Student: The starting design is a nanobody against a bacteriocin immunity protein from Lactobacillaceae. How does it sit?

Target: MSIFKKNKKEELLKFKEEHPNLNDAEKNLILDTVKRINELKTSQDKEILAIIHSLRNLSIYGQLSKDGRILLKKLQRDQWLWGLLNSVVLHDGS

Starting design: QVQLVETGGGLVQPGGSLRLSCTASGFIVNVNTMTWYRQAPGKQRELVAVIYPGSTGGNYTDSVRGRFTISRDNTKNMVYLQMNSLKPEDTAVYYCNVVFGSSWGQGTQVTVSS

This is the structural model for those sequences.
């Protein structure tokens, strides 16, 4: 499914601009995700799953801000609406 | 606490090979996106390679595609960067990274020179 490919870079950057209280890790995560989409020419679906995993890990380590949680919920909801399964946290030592 | 330690750098001739290692502690490599970056003197840090959660393969920037291979060993909680056909342009300090690490490690110096 390529719907994430059409506009996910713009959505992430817009979210970053609209939420200046994101912490440095969250801002870097967004910028790194956009950079990988642009430079690696890889599937945006793979990068969206990866950023969801990363945000969940930030939560486990106590580094997910209020706005970071908003982003995580938004991405999980959007992914769910397109019939994709949420990521499974395997053996991260929760 | 999250820690990343890069090793395996050194001096090598053009066309040579090196294998870099990244030892991770405080988190599980297999469930995180792991990235290698490099920084040459006077330049900004640049993306080299990425390996995604649960994946056995990675993706690469055009300048290293076909020459470098990122991989991980989940039993040792390590990430590797196999660098083949090295060029002088690959000279840099190499860093591994995970998004929720609060700072970069010291990196490992790779110098490609005759």
């Amino acid at each position: 499914m390529s719907i994430f490919k059409k506009n996910k870079k713009e959505e992430l950057l817009k979210f970053k601009e609209e939420h200046p209280n994101l912490n440095d890790a969250e801002k870097n995560l967004i910028l790194d995700t956009v950079k990988r989409i642009n430079e690696l020419k890889t599937s945006q679906d793979k990068e969206i799953l990866a950023i969801i995993h990363s945000l969940r890990n930030l939560s486990i380590y106590g580094q997910l801000s209020k706005d970071g949680r908003i982003l995580l919920k938004k991405l999980q909801r959007d992914q769910w609406l397109w019939g994709l399964l949420n990521s499974v946290v395997l053996h991260d030592g929760s | 606490q999250v820690q990343l330690v890069e090793t395996g750098g050194g001096l090598v001739q053009p066309g040579g090979s090196l294998r870099l290692s990244c030892t991770a502690s405080g988190f599980i490599v297999n469930v995180n996106t792991m990235t290698w970056y490099r920084q040459a003197p006077g330049k900004q840090r640049e993306l080299v390679a990425v390996i995604y959660p649960g994946s056995t393969g990675g993706n690469y920037t055009d300048s290293v595609r076909g020459r470098f291979t990122i991989s991980r060993d989940n039993t040792k909680n390590m990430v590797y960067l196999q660098m083949n056909s090295l060029k002088p342009e690959d000279t840099a300090v190499y860093y591994c990274n995970v998004v929720f690490g609060s700072s970069w490690g010291q990196g490992t110096q790779v110098t490609v020179s005759s």

Tutor: Every structure and outcome here is computed rather than measured. Numbering is sequential along each chain, not by an antibody scheme. The nanobody covers a mostly helical surface. Its CDR1 hydrogen-bonds to target Asn57 and Tyr61, while Phe100 in CDR3 rests against both and against target Leu58. In CDR2, Tyr52 lies along target Lys46, Glu47 and Ala50. Binder Leu47 and Val50 cover target Arg36 and Leu40.

Student: How does tyrosine in place of binder Asn32 affect binding strength?

Tutor: Predicted strength decreases. Asn32 in CDR1 hydrogen-bonds to target Asn57, whereas the tyrosine candidate has no reliable placement. A compact amide probably suits this spot better than a large ring. The starting design remains our best so far, the incumbent.

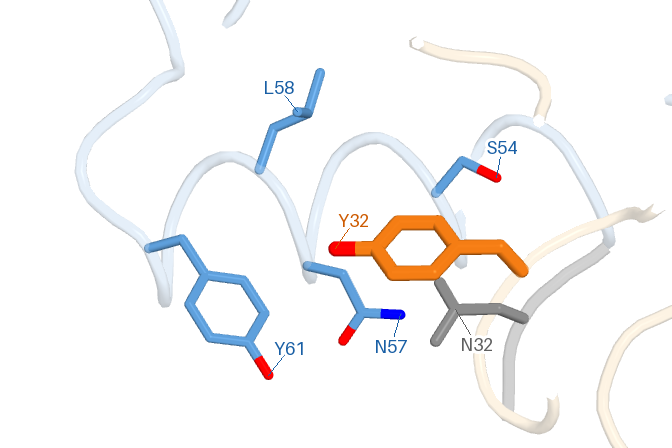
Tyrosine (orange) in place of binder Asn32 (gray), with target Asn57 and Tyr61 (blue). In every panel, a dashed line is a polar contact in that particular model; the text goes by what most predictions agree on, which may be fewer bonds.

Student: Tell me what threonine in place of binder Ile28 does to affinity.

Tutor: It leaves predicted affinity about unchanged. Neither residue makes lasting contact from this CDR1 position, which may explain the indifference. Ile28 stays.

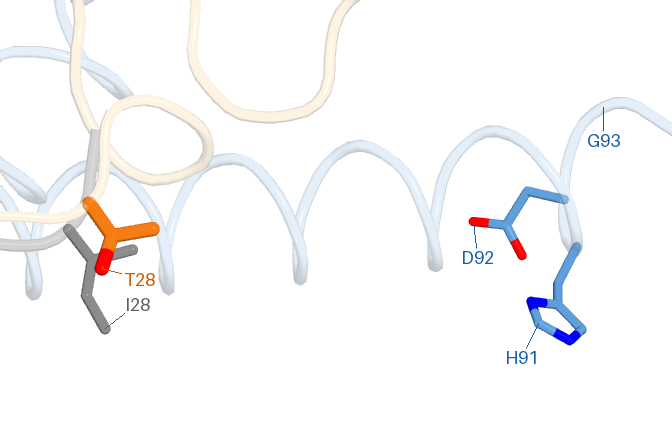
Threonine in place of binder Ile28, with target His91, Asp92 and Gly93.

Student: Rank arginine in place of binder Tyr52 against the incumbent.

Tutor: The incumbent is predicted to bind far more strongly. Its tyrosine hydrogen-bonds to target Glu47 and lies against Lys46 and Ala50; with arginine, no dependable pose emerges. Pairing with the glutamate is conceivable, but the lost ring and nearby positive charges may outweigh it.

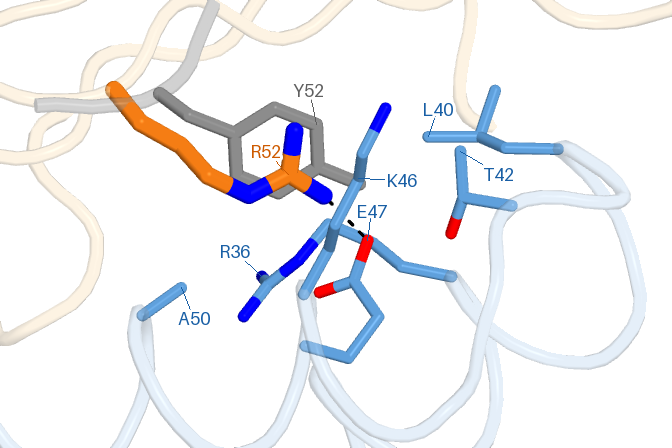
Arginine in place of binder Tyr52, with target Arg36, Lys46 and Glu47.

Student: Does tyrosine in place of binder Thr33 retain, exceed or fall short of the incumbent's binding?

Tutor: It falls far short in the prediction. Thr33 in CDR1 only grazes target Arg36 and Ala50, and the tyrosine candidate cannot be placed with confidence. Any space there may be too small for a ring.

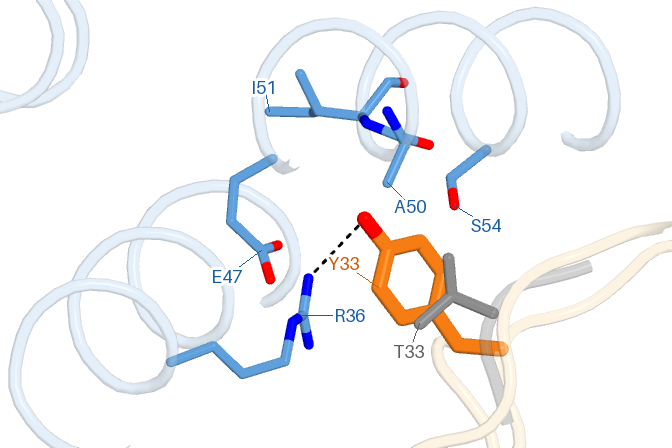
Tyrosine in place of binder Thr33, with target Arg36, Ala50 and Ile51.

Student: Does leucine in place of Thr33 make the binder less effective?

Tutor: No, it is predicted to bind more effectively. Leucine settles against target Arg36, which threonine hardly reaches. Arginine has a hydrocarbon stem beneath its charged tip, a plausible partner for a nonpolar side chain. This candidate becomes the incumbent.

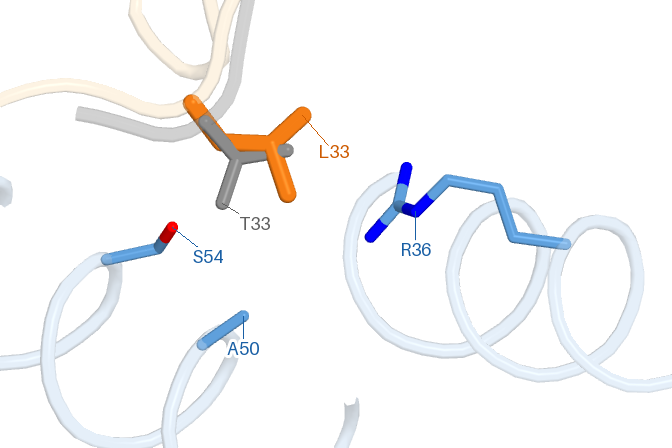
Leucine in place of binder Thr33, with target Arg36, Ala50 and Ser54.

Student: Would the candidate with leucine in place of Val50 bind less well?

Tutor: Yes, it is expected to bind much less well. Either CDR2 residue contacts target Arg36 and Leu40. Despite some new contacts elsewhere, binder Val31 loses backbone hydrogen bonds to target His53 and Asn57, and binder Asn59 stops packing against target Leu40. The extra bulk may shift the nanobody, and Val50 stays.

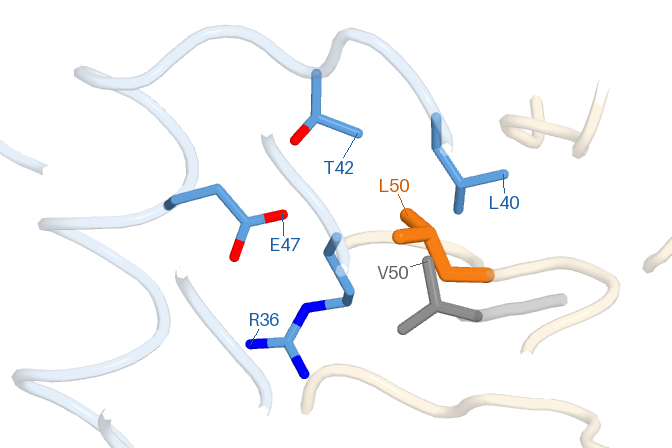
Leucine in place of binder Val50, with target Arg36 and Leu40.

Student: What is the impact of alanine in place of binder Val99?

Tutor: Computed binding strength increases. Valine in CDR3 presses against target Leu29 and Leu58, while alanine only brushes Leu29, Arg36 and Ser54. Yet binder Val2 and Gly26 pick up target Tyr61, and binder Leu33 reaches target Ala50, although other contacts lapse. The smaller residue perhaps lets its neighbours settle. Ala99 joins Leu33 in the incumbent.

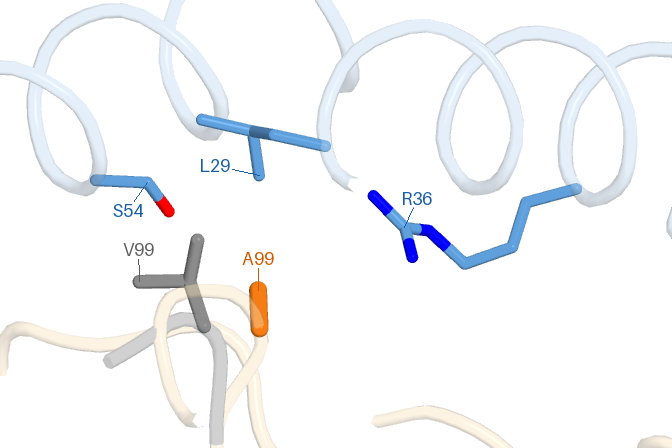
Alanine in place of binder Val99, the old binder overlaid on the new pose, with target Leu29, Arg36 and Ser54.

Student: What do phenylalanine in place of binder Tyr52 and threonine in place of Pro53 together do to affinity?

Tutor: They leave modelled affinity about the same. Phenylalanine cannot form tyrosine's hydrogen bonds to target Thr42 and Glu47, but keeps its packing and adds Ala50. Threonine gives up proline's contacts with target Ala50 and His53, which binder Asn32 takes over. The ring may matter more than its hydroxyl, though the pairing blurs this. Neither substitution is kept.

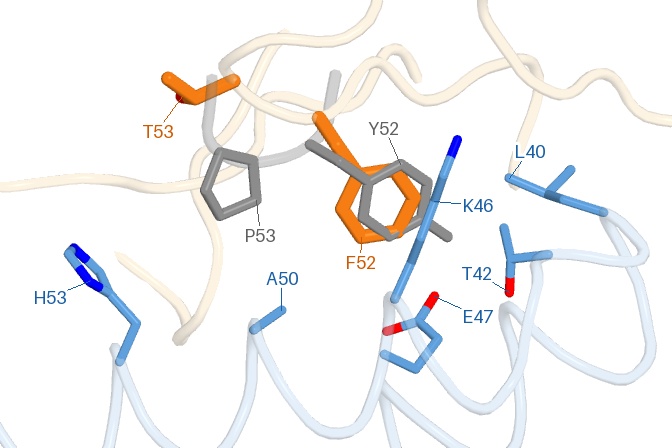
Phenylalanine and threonine in place of binder Tyr52 and Pro53, with target Thr42, Glu47 and His53.

Student: Which binds more strongly, the incumbent or a candidate with isoleucine in place of Val31 and methionine in place of Leu33?

Tutor: The incumbent, by a wide predicted margin. Methionine meets target Arg36 and Ala50 as leucine does, and isoleucine's backbone gains hydrogen bonds to target His53 and Asn57. Binder Val2 and Gly26 lose target Tyr61, but the contacts do not clearly explain so large a drop, and neither substitution can be blamed alone.

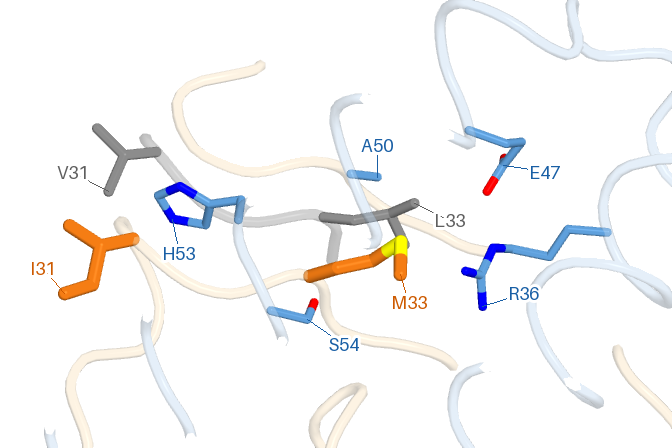
Isoleucine and methionine in place of binder Val31 and Leu33, with target Arg36, Ala50 and His53.

Student: Does putting threonine back in place of binder Leu33 match, exceed or fall short of the incumbent?

Tutor: Its computed binding falls far short. Leucine's packing against target Arg36 and Ala50 dwindles to a light touch, and binder Val2 and Gly26 release target Tyr61. Leucine's nonpolar reach appears to matter with Ala99 present too.

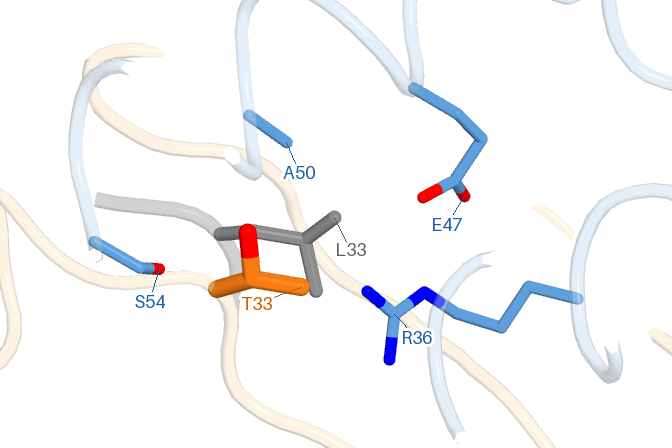
Threonine in place of binder Leu33, with target Arg36, Ala50 and Ser54.

Student: On this incumbent, does tyrosine in place of Asn32 render the binder less effective?

Tutor: Yes, far less effective, as modelled. The ring leans on target Asn57 without asparagine's hydrogen bond, and binder Val2, Gly26 and Pro53 all lose contacts. Packing again seems a poor exchange for a small polar partner.

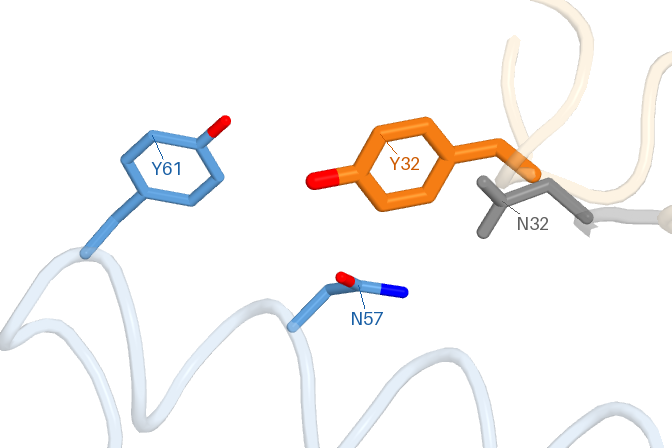
Tyrosine in place of binder Asn32, with target Asn57 and Tyr61.

Student: Would the nanobody bind less well with tyrosine in place of its Phe100?

Tutor: Yes, less well, according to the prediction. Phenylalanine contacts target Ser54, Asn57, Leu58 and Tyr61; tyrosine keeps only Leu58 and Tyr61. Its hydroxyl may be awkward to bury in this partly nonpolar patch.

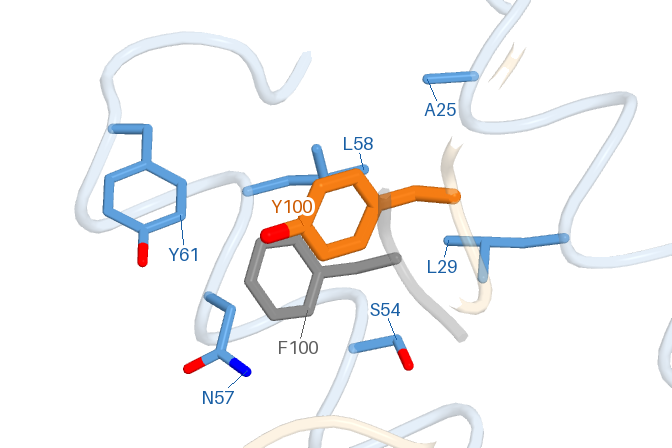
Tyrosine in place of binder Phe100, with target Ser54, Asn57, Leu58 and Tyr61.

Student: Identify the impact of threonine in place of binder Val31 together with tryptophan in place of Phe100.

Tutor: Predicted binding strength increases, and both enter the incumbent. Threonine, like valine, only skims target His53. Tryptophan keeps phenylalanine's partners, target Ser54, Asn57, Leu58 and Tyr61. Its broader ring might cover them more fully, but no new contact explains the gain, and the credit belongs to the pair.

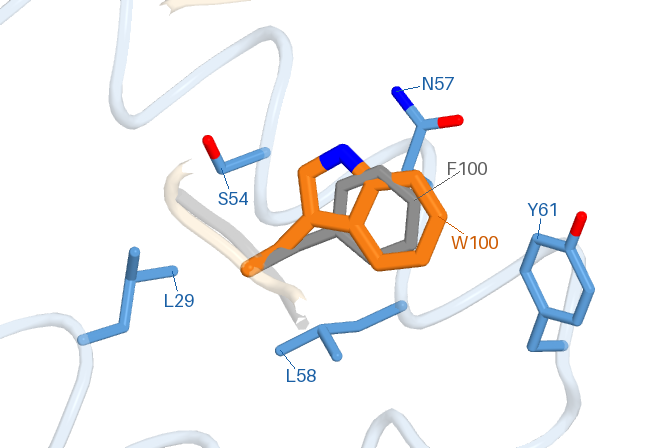
Tryptophan in place of binder Phe100, with target Ser54, Asn57, Leu58 and Tyr61.

Student: Tell me what phenylalanine in place of binder Leu33, with tyrosine in place of Ala99, does to affinity.

Tutor: The pair lowers expected affinity sharply. Leucine and alanine both lie by target Arg36, and with rings in their places no trustworthy pose is found. Crowding would fit the earlier results at both positions, though either ring or both could be responsible.

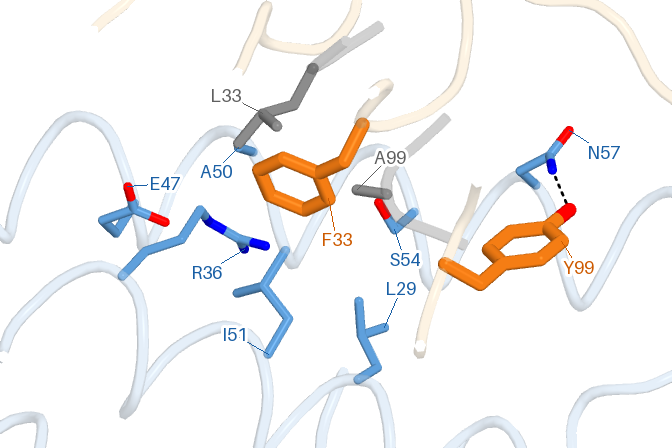
Phenylalanine and tyrosine in place of binder Leu33 and Ala99, with target Leu29, Arg36 and Ala50.

Student: How does valine in place of binder Leu33 rank against the incumbent?

Tutor: The incumbent is predicted to bind more strongly. Valine is nonpolar but shorter, and scarcely reaches target Arg36 and Ala50, where leucine rests. Binder Tyr52 also loses target Thr42. Hydrophobicity without the length seems insufficient.

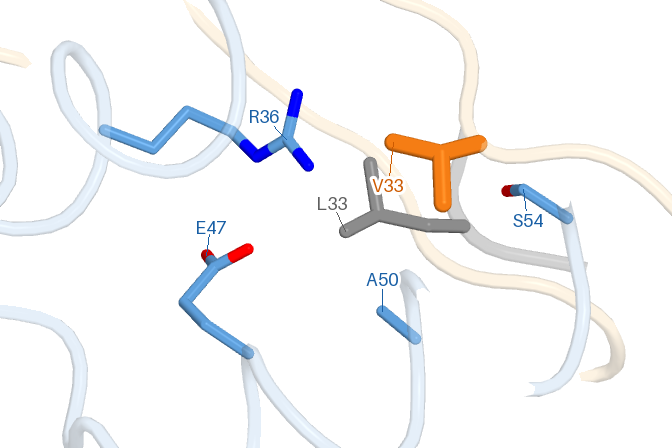
Valine in place of binder Leu33, with target Arg36, Ala50 and Ser54.

Student: With aspartate in place of binder Leu33 and lysine in place of Tyr52, is the incumbent's binding retained, exceeded or missed?

Tutor: Predicted binding falls far short. Lysine forms a salt bridge with target Glu47 but sits near positive Arg36. Aspartate loses leucine's packing and brings a negative charge close to that same glutamate. With opposite target charges so near each other, repulsion probably offsets the attraction.

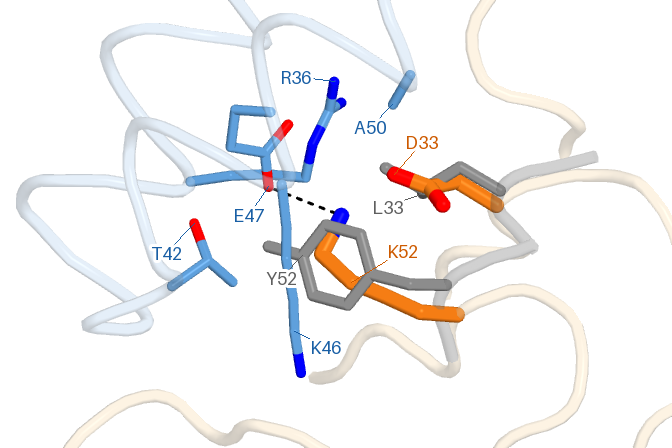
Aspartate and lysine in place of binder Leu33 and Tyr52, with target Arg36, Lys46 and Glu47.

Student: Does tyrosine in place of Gly26 make the binder less effective?

Tutor: Yes, its modelled binding is weaker. Glycine's backbone hydrogen bond to target Tyr61 gives way to packing against that residue. Glycine may permit a CDR1 backbone shape that tyrosine cannot easily adopt.

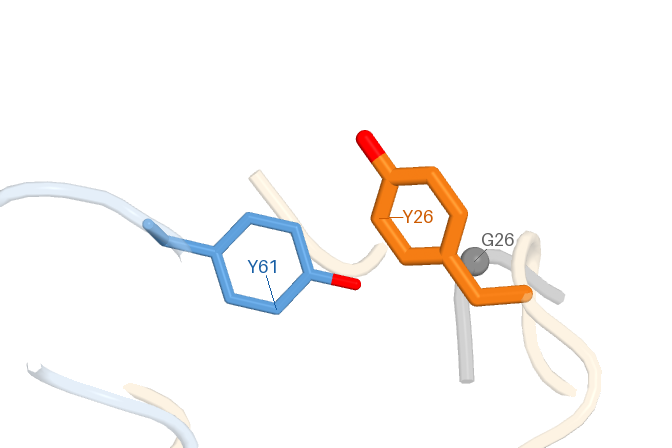
Tyrosine in place of binder Gly26, with target Tyr61.

Student: Which design is best overall?

Tutor: The incumbent carrying Thr31, Leu33, Ala99 and Trp100. It is predicted to bind far better than the starting design, and its interface is modelled with confidence.

Its sequence: QVQLVETGGGLVQPGGSLRLSCTASGFIVNTNLMTWYRQAPGKQRELVAVIYPGSTGGNYTDSVRGRFTISRDNTKNMVYLQMNSLKPEDTAVYYCNVAWGSSWGQGTQVTVSS

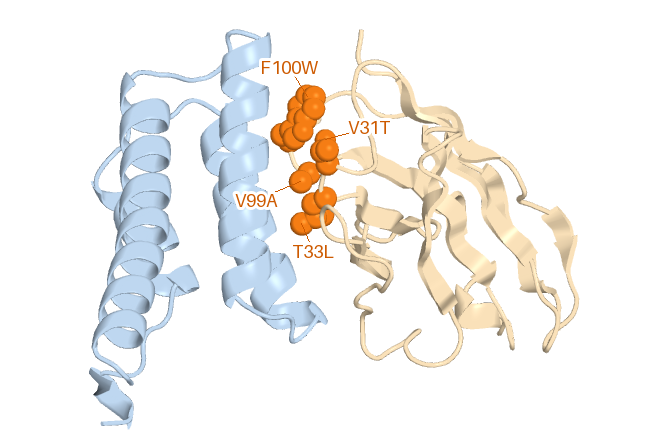
The final complex, target pale blue and binder pale orange, with side chains that differ from the start as orange spheres.

Student: So what does this target want from a binder?

Tutor: The predictions favor closely sized nonpolar residues in the middle: binder Leu33 against target Arg36 and Ala50, and binder Leu47 and Val50 over target Arg36 and Leu40, with a small alanine at binder position 99.

They favor rings on either side. Binder Tyr52 lies along target Thr42, Lys46 and Glu47, where phenylalanine may also serve. Binder Trp100, assessed only alongside Thr31, covers target Ser54, Asn57, Leu58 and Tyr61. Binder Asn32 and Gly26 supply hydrogen bonds to target Asn57 and Tyr61, respectively.

On the binder, they argue against tyrosine at 26, 32, 33 or 100, shorter residues at 33, and leucine at 50. Charges at 33 and 52 also fare poorly in the candidates tried, even when a salt bridge forms.